The starting design was an antibody Fv against a stress-response A/B barrel domain-containing protein from the Fusarium solani species complex.

Target: MANRVHRITMFKMPSEADRAVLLEQYNKLSANQQKDGKPYILSMVVGAADEDARSQGYHFVSKTEFASMEDMKYYDEECKAHSDLKTTVKTLGVQGVLTIYFKPQAIGGIDNA

Starting Fv: VH: QVQLQQPGAELVMPGASVKLSCKASGYSFMVHYMHWVKQRPGEGLEWIGEILPYDGKTNDNQKFKGKATLTVDKSSSTAYMQLSSLTSEDSAVYYCARDLWGDDFADGMDYWGQGTSVTVSS VL: DIQMTQSPSSLSASLGGKVTITCKASQDVFIYFAWYQHKPGKGPRLLIHYTSILHPGIPSRFSGSGSGRDYSFSISNLEPVDIATYYCLQSSTGSTFGAGTKLELK

The predicted pose of the binder on its target:
Amino acid sequence: MANRVHRITMFKMPSEADRAVLLEQYNKLSANQQKDGKPYILSMVVGAADEDARSQGYHFVSKTEFASMEDMKYYDEECKAHSDLKTTVKTLGVQGVLTIYFKPQAIGGIDNA
Amino acid sequence: QVQLQQPGAELVMPGASVKLSCKASGYSFMVHYMHWVKQRPGEGLEWIGEILPYDGKTNDNQKFKGKATLTVDKSSSTAYMQLSSLTSEDSAVYYCARDLWGDDFADGMDYWGQGTSVTVSS
Amino acid sequence: DIQMTQSPSSLSASLGGKVTITCKASQDVFIYFAWYQHKPGKGPRLLIHYTSILHPGIPSRFSGSGSGRDYSFSISNLEPVDIATYYCLQSSTGSTFGAGTKLELK
């Protein structure tokens, strides 16, 4: 956990119907993701944003965790399950995207202390 | 290093068919769409279609229905486009291009072949 | 089918100057918009994807913006290597190139 690569992707996607399709695609990603026949995404948390003016128009978030930069590169460049998600996303009304990734510099909370 | 290798030229007869090749190397061929693009002399770029090597699924420009057929050979990492019933209107440079792969919905043709010049002559 | 209207068809500009090229789509194409550079004898080169995101290795003097149906692309601090034809591309529904803009130096 401490050495993981954390990744956040946020979408500006005003259509509720489109967000439902996107959520289903992330469920398929979770079920089908594999590297050399084994699951490799260590954590995936996905959801629609609750209403809040501070959200600045972002409607949907995906947070993933990988064991290494190599695994994140595999996710982006070689993973078939991720390719299937991207193909479907191209049919959806995306008006903006933000992706960031990082390695933890501070870790806390009751479960991680 | 990502590379897309295309033959430089093809000379073909009117009414014939030609099968253009695009040999890919340096990346995971199976999970990147391969696009095909046409350019006639003195004209702009025209999208023909795309194919996903993994399952052979295509998205094709309706204008090229019946003219262009996209296929792949997974074992050689080679994409093909067959042009049928050739006329002078088919004389053009034909490019293959790999789709961009990155963020959760990456899009764009980030690597291109050098193009094959097809000349249809009597 | 989505139609693309790219303007202007040709440009003449001075070294160090700035040019702007526009494209209009016949329907909303959202973020699914890109810009390409094409020089004779080479394959096209991706400059900008997702409307405004520079492809790795592309200088920051290239920029893109837009939404809905209206998109624009600019080059600032023009250099001789920028002589080329530029194309917009929508990829929301199939893919459609604009007709192209030939850039020449004065």
């Amino acid at each position: 956990m401490a050495n993981r690569v954390h990744r956040i992707t946020m979408f500006k996607m005003p259509s509720e119907a489109d967000r439902a399709v996107l959520l289903e695609q992330y469920n398929k990603l979770s079920a089908n993701q594999q590297k050399d026949g084994k699951p490799y995404i260590l954590s995936m948390v996905v959801g629609a944003a609750d209403e809040d003016a501070r959200s600045q128009g972002y409607h949907f978030v995906s947070k993933t965790e990988f064991a290494s930069m190599e695994d994140m590169k595999y996710y982006d460049e070689e993973c078939k399950a991720h390719s299937d998600l991207k193909t479907t996303v191209k049919t959806l009304g995306v008006q903006g995207v933000l992706t960031i990734y990082f390695k933890p510099q501070a870790i806390g909370g009751i479960d991680n202390a | 290093q990502v590379q897309l290798q295309q033959p430089g030229a093809e000379l073909v007869m009117p009414g014939a068919s030609v099968k253009l090749s695009c040999k890919a190397s340096g990346y995971s061929f199976m999970v990147h769409y391969m696009h095909w693009v046409k350019q006639r002399p003195g004209e702009g770029l025209e999208w023909i279609g795309e194919i996903l090597p993994y399952d052979g699924k295509t998205n094709d420009n309706q204008k090229f229905k019946g003219k262009a057929t996209l296929t792949v050979d997974k074992s050689s990492s080679t994409a093909y486009m067959q042009l049928s019933s050739l006329t002078s209107e088919d004389s053009a440079v034909y490019y293959c291009a790999r789709d961009l792969w990155g963020d959760d919905f990456a899009d764009g043709m980030d690597y291109w072949g050098q193009g094959t010049s097809v000349t249809v002559s009597s | 089918d989505i139609q693309m209207t790219q303007s202007p068809s040709s440009l003449s500009a001075s070294l160090g100057g700035k040019v702007t090229i526009t494209c209009k789509a016949s329907q909303d194409v959202f973020i699914y918009f890109a810009w390409y550079q094409h020089k004779p004898g080479k394959g096209p080169r991706l400059l900008i994807h997702y409307t405004s995101i520079l492809h790795p290795g592309i200088p920051s003097r290239f920029s893109g913006s837009g939404s809905g149906r209206d998109y624009s692309f600019s080059i600032s601090n023009l250099e001789p290597v920028d002589i080329a034809t530029y194309y917009c591309l929508q990829s929301s529904t199939g893919s459609t190139f604009g007709a192209g803009t030939k850039l020449e130096l004065k």

Every structure and binding call here came from computation, not measurement. Numbering runs sequentially along each chain; binder residues are marked VH or VL, and the rest are the target's.

The Fv straddled a helical stretch and a neighbouring strand. VH CDR-H1 and H2 lay along E77 to S83. In CDR-H3, VH D104 formed a salt bridge with R7, VH D99 and D107 paired with K90, and VH F105 rested on F11 and V89. VL covered the loop and strand from L92 to V97.

## Round 1: VH 50, VL 30

The predicted verdict on E to F at VH position 50 with F to Y at VL position 30 was reduced binding. VH E50 had grazed K90, while VL F30 lay against G93. No reliable pose emerged, so the cause stayed unclear, though removing an acid beside a lysine may have contributed.

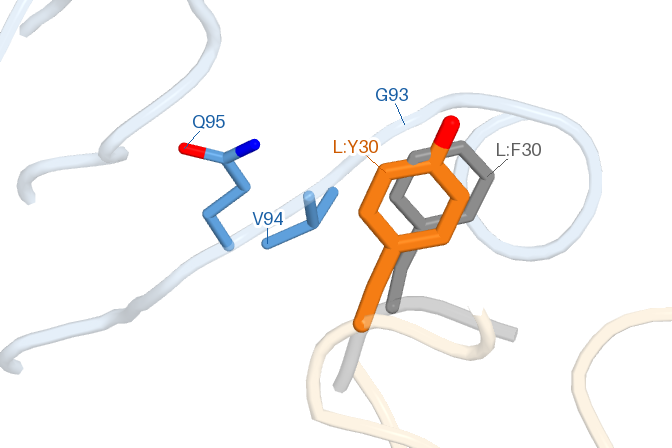
F to Y at VL position 30 near target G93, V94 and Q95, with the old side chain gray, the new orange and the target blue. Throughout, dashed lines are the polar contacts of just the one model drawn; the text follows the consensus of the predictions, so the two can differ.

## Round 2: VH 101, 102, 105

Incorporating W to Q at VH position 101, G to Y at 102 and F to Y at 105 reduced predicted affinity. VH W101 and the VH G102 backbone had both engaged K86. The variant could not be placed confidently; one possible cost was bringing a hydroxyl to the nonpolar F11 and V89.

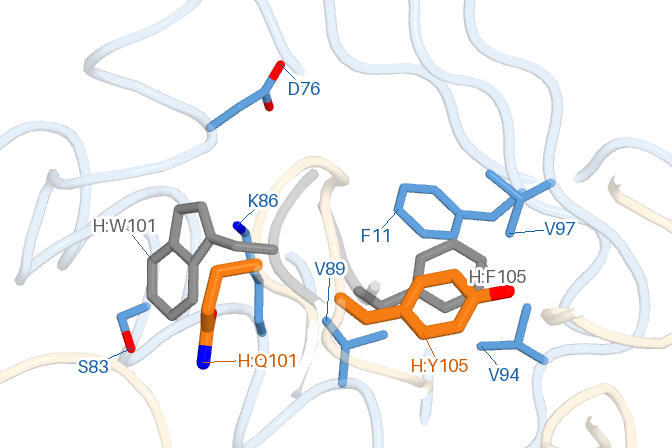
VH W101 to Q and F105 to Y, with target F11, K86 and V89.

## Round 3: VH 33, 105, VL 31

Y to N at VH position 33, F to W at VH 105 and I to W at VL 31 probably left the modelled binder holding less tightly. VH Y33 had only brushed T87, but VL I31 had run along V94 to G96, hydrogen bonding backbone to backbone with V94. The tryptophans may have crowded occupied sites, though no dependable pose showed this.

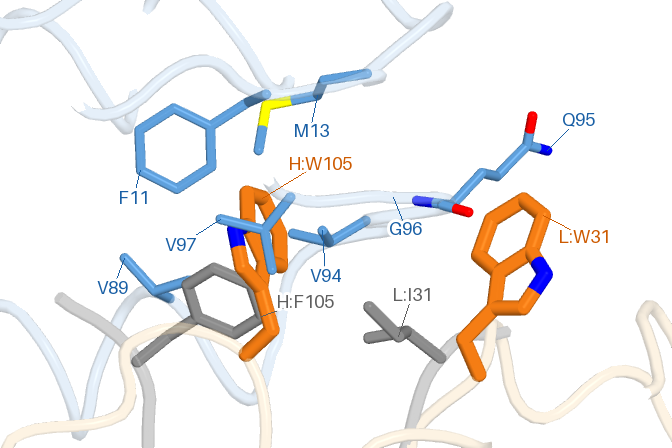
VH F105 to W and VL I31 to W, overlaid on the earlier pose near target F11 and V94.

## Round 4: VH 52, 105

L to F at VH position 52 and F to G at 105 were evaluated together, and the computed call was unfavorable. VH L52 had hardly reached S83, while glycine removed the ring covering F11 and V89. Lost hydrophobic packing was a plausible explanation, but the pose was uncertain.

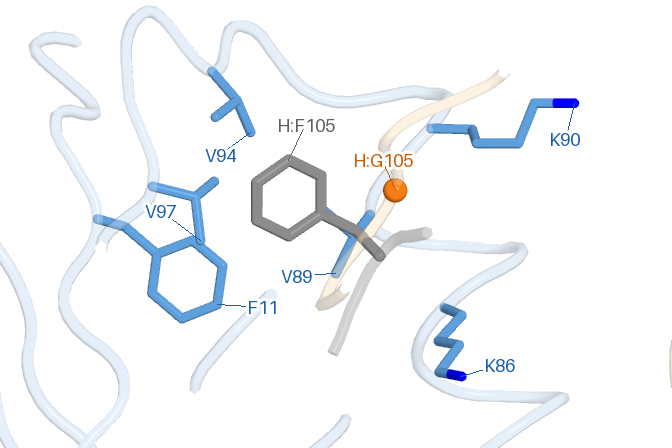
VH F105 to G, with target F11 and V89.

## Round 5: VH 33, 105

Owing to Y to W at VH position 33 and F to L at 105, the predicted complex strengthened. VH W33 turned a glancing contact with T87 into packing and a hydrogen bond. VH L105 left F11 and nestled among V89, V94 and V97, suggesting that a branched aliphatic side chain suited these valines. The VH D103 backbone also bonded to K86, although VH D104 now sat near the like-charged D76. This pair became the incumbent.

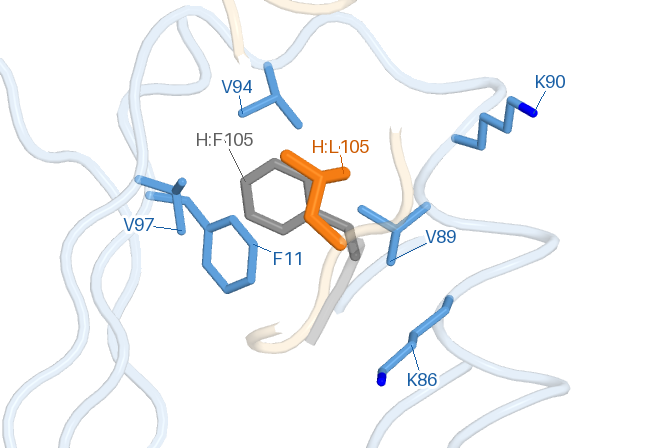
VH F105 to L, with target F11, V89, V94 and V97.

## Round 6: VH 104, 105

With D to V at VH position 104 and L to Y at 105, the binder was predicted to bind far more weakly than the incumbent. VH D104 had paired with R7 and hydrogen bonded to Y26 and H82, which a valine side chain cannot do. Tyrosine also replaced the leucine among the valines. With no trustworthy pose, either could have been responsible.

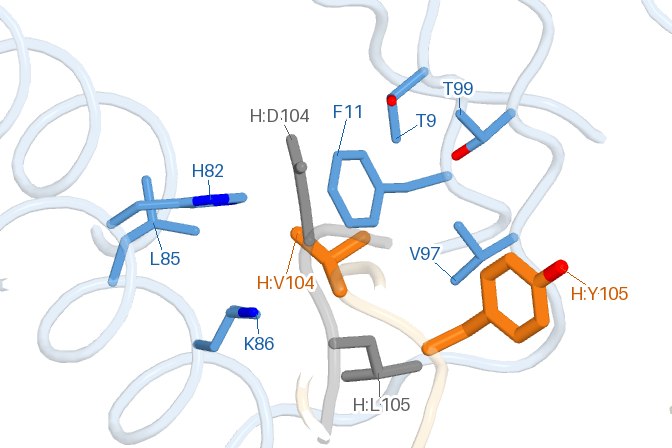
VH D104 to V and L105 to Y, with target T9, F11, H82 and V97.

## Round 7: VH 102, VL 53, 93

For G to T at VH position 102, I to R at VL 53 and T to R at VL 93, the predicted verdict was improved binding. VL R53 reached the V97 backbone, where isoleucine had made no lasting contact. Neither VH T102 nor VL R93 touched the target consistently, but VH D103 traded its K86 bond for V97 packing and a bond to the T99 backbone. Better engagement of this strand may have explained the gain. All three were carried forward.

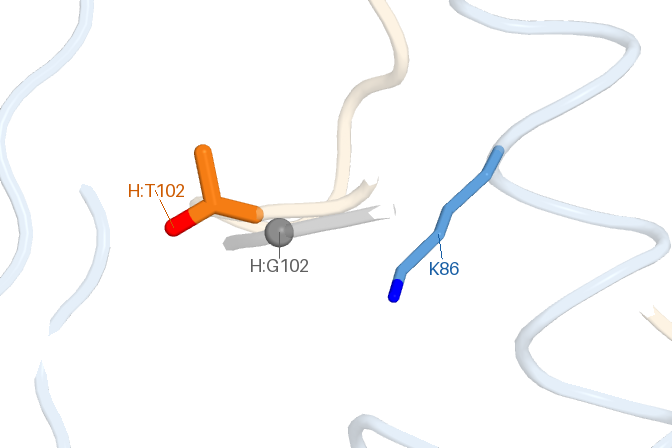
VH G102 to T beside target K86.

## Round 8: VL 32, 50, 92

Introducing Y to Q at VL position 32, Y to R at 50 and S to R at 92 sharply lowered predicted affinity. VL Y32 had packed against K90 and V94 and bonded to the V89 and L92 backbone, while VL Y50 covered V97. Their polar replacements held nothing steadily, and VL R92 merely skimmed the loop. VH D103 also lost V97 and T99.

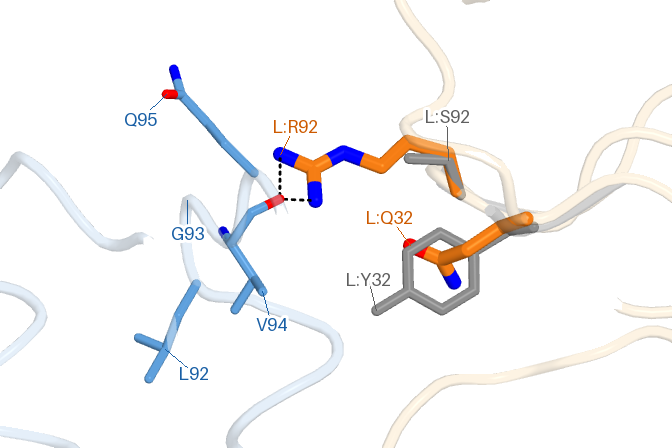
VL Y32 to Q and S92 to R near target L92 to Q95, with the old binder overlaid on the new pose.

## Round 9: VH 54, VL 30, 32

Y to W at VH position 54, F to N at VL 30 and Y to R at VL 32 left the modelled binder holding much less tightly. VH W54 still lay on K80, and VL R32 preserved the backbone bonds but lost V94. VL N30 gave up G93, VH L105 left V89, and VH D103 left V97. A regained salt bridge from VH D99 to K90 apparently could not offset the lost packing.

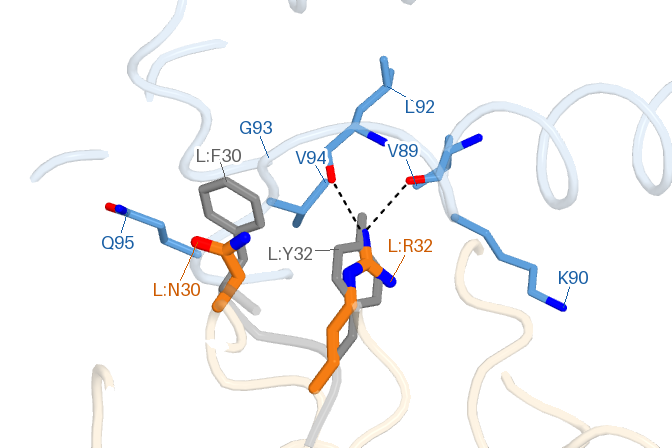
VL F30 to N and Y32 to R, with target V89, K90, G93 and V94.

## Round 10: VH 101, 103, VL 32

W to Q at VH position 101, D to Y at VH 103 and Y to I at VL 32 drew an unfavorable prediction. VH Q101 exchanged broad packing for hydrogen bonds to S83 and K86. VH Y103 lost the aspartate's hold on V97 and T99, and VL I32 scarcely reached K90, making those two the likelier liabilities.

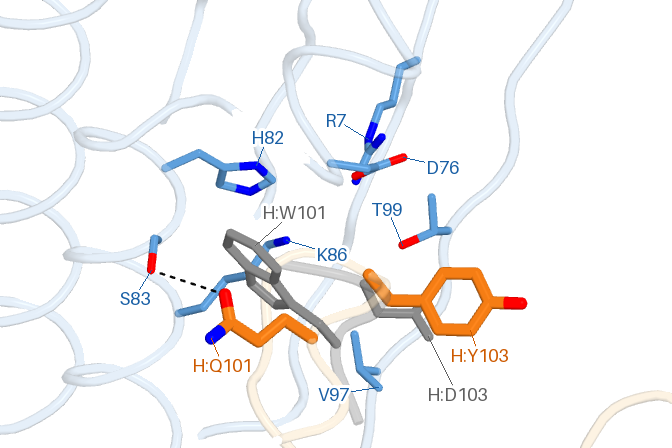
VH W101 to Q and D103 to Y, with target S83, K86, V97 and T99.

## Round 11: VH 106, VL 32

With A to S at VH position 106 and Y to F at VL 32, the predicted complex stayed about as strong as before. VH S106, like alanine, only grazed K86 and K90. VL F32 lost the backbone hydrogen bonds but kept K90 and V94 covered, suggesting the ring mattered more than its hydroxyl. The incumbent stayed.

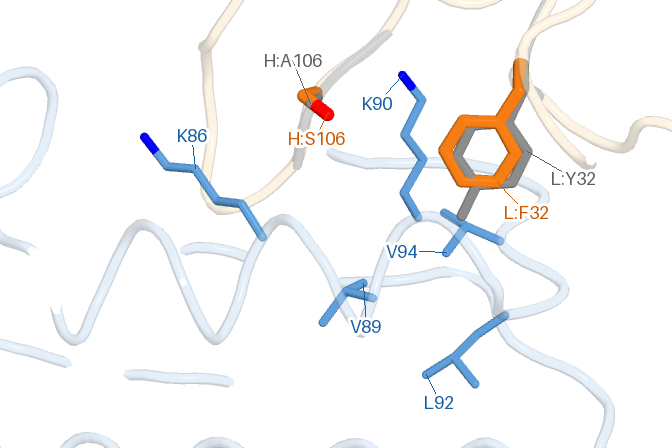
VH A106 to S and VL Y32 to F, with target K86, K90 and V94.

## Round 12: VH 28, 101

Carrying S to A at VH position 28 and W to Q at 101, the binder was predicted to bind more strongly than the incumbent. VH A28 kept the contact with E78. Tryptophan had spread across D76, E77, S83 and K86, whereas VH Q101 packed on and hydrogen bonded to K86. VH D104 also no longer crowded D76. An amide may have suited this polar patch, and its earlier setbacks probably reflected accompanying substitutions. Both were kept.

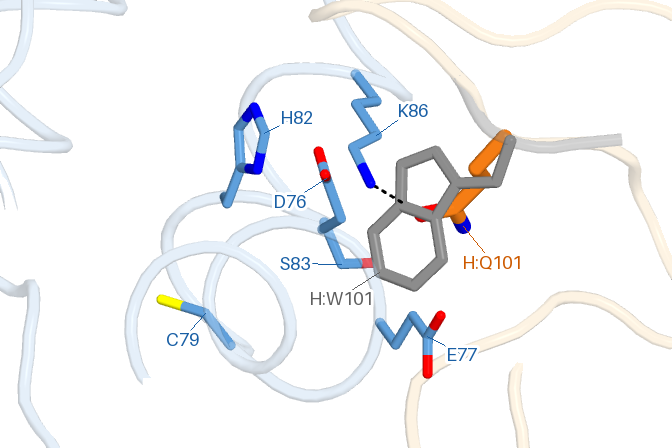
VH W101 to Q, with target D76, E77, S83 and K86.

## Round 13: VH 33, VL 31, 91

The predicted verdict on W to L at VH position 33, I to Y at VL 31 and S to W at VL 91 was greatly reduced binding. Leucine could not reproduce the indole's bond to T87, while large rings replaced VL I31 against the strand and VL S91 near K90. No convincing pose emerged to separate these effects.

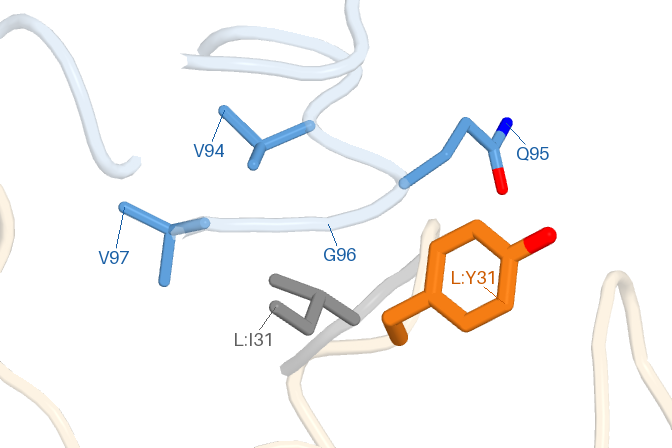
VL I31 to Y, overlaid on the earlier pose beside target V94 to V97.

## Round 14: VH 54, 106, 107

Incorporating Y to S at VH position 54, A to R at 106 and D to G at 107 boosted predicted affinity, and all three were kept. VH S54 still met K80, and neither residue at VH 107 held the target. VH R106 went well beyond alanine's glancing contacts, packing on K90 and V94 and bonding to the V89, K90 and L92 backbone. Its guanidinium plausibly suited exposed carbonyls at the helix end. The pose also shifted: VH E50 paired with K90, and VH W33 lost its T87 bond but gained K90 packing.

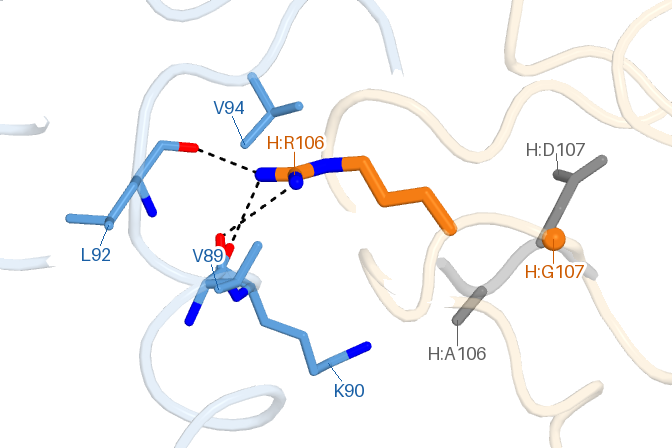
VH A106 to R and D107 to G near target V89, K90, L92 and V94, with the old binder overlaid on the new pose.

## What the predictions favor

The round 14 design was the overall best, with a confidently modelled interface and predicted binding far better than the start.

Final Fv: VH: QVQLQQPGAELVMPGASVKLSCKASGYAFMVHWMHWVKQRPGEGLEWIGEILPSDGKTNDNQKFKGKATLTVDKSSSTAYMQLSSLTSEDSAVYYCARDLQTDDLRGGMDYWGQGTSVTVSS VL: DIQMTQSPSSLSASLGGKVTITCKASQDVFIYFAWYQHKPGKGPRLLIHYTSRLHPGIPSRFSGSGSGRDYSFSISNLEPVDIATYYCLQSSRGSTFGAGTKLELK

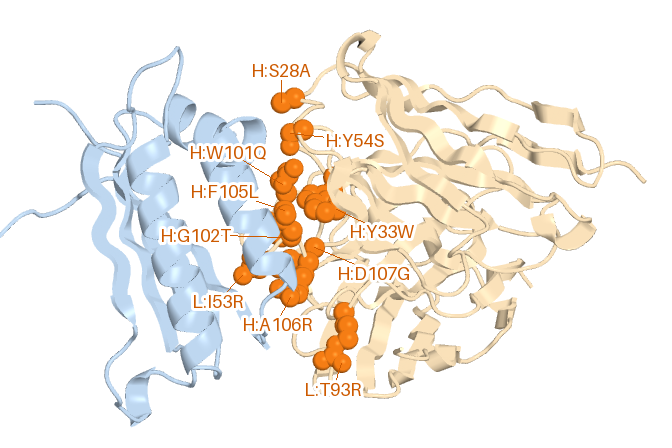
The final complex, with the target pale blue, the binder pale orange and side chains differing from the start as orange spheres.

Substitutions always came in groups, so individual preferences remain inferences. Around K90, the predictions favored an acid at VH 50 for its charge, tryptophan at VH 33 and leucine at VH 105 along its side chain, and arginine at VH 106 for the nearby backbone. K86 suited glutamine at VH 101. R7 and T99 favored a CDR-H3 aspartate, finally VH D103. The V94 to V97 stretch favored aromatics at VL 30, 32 and 50, with isoleucine at VL 31.

The predictions argued against glycine, tyrosine or tryptophan at VH 105, large rings at VL 31, losing the ring at VL 32, and replacing the aspartates at VH 103 and 104 with bulky or hydrophobic residues.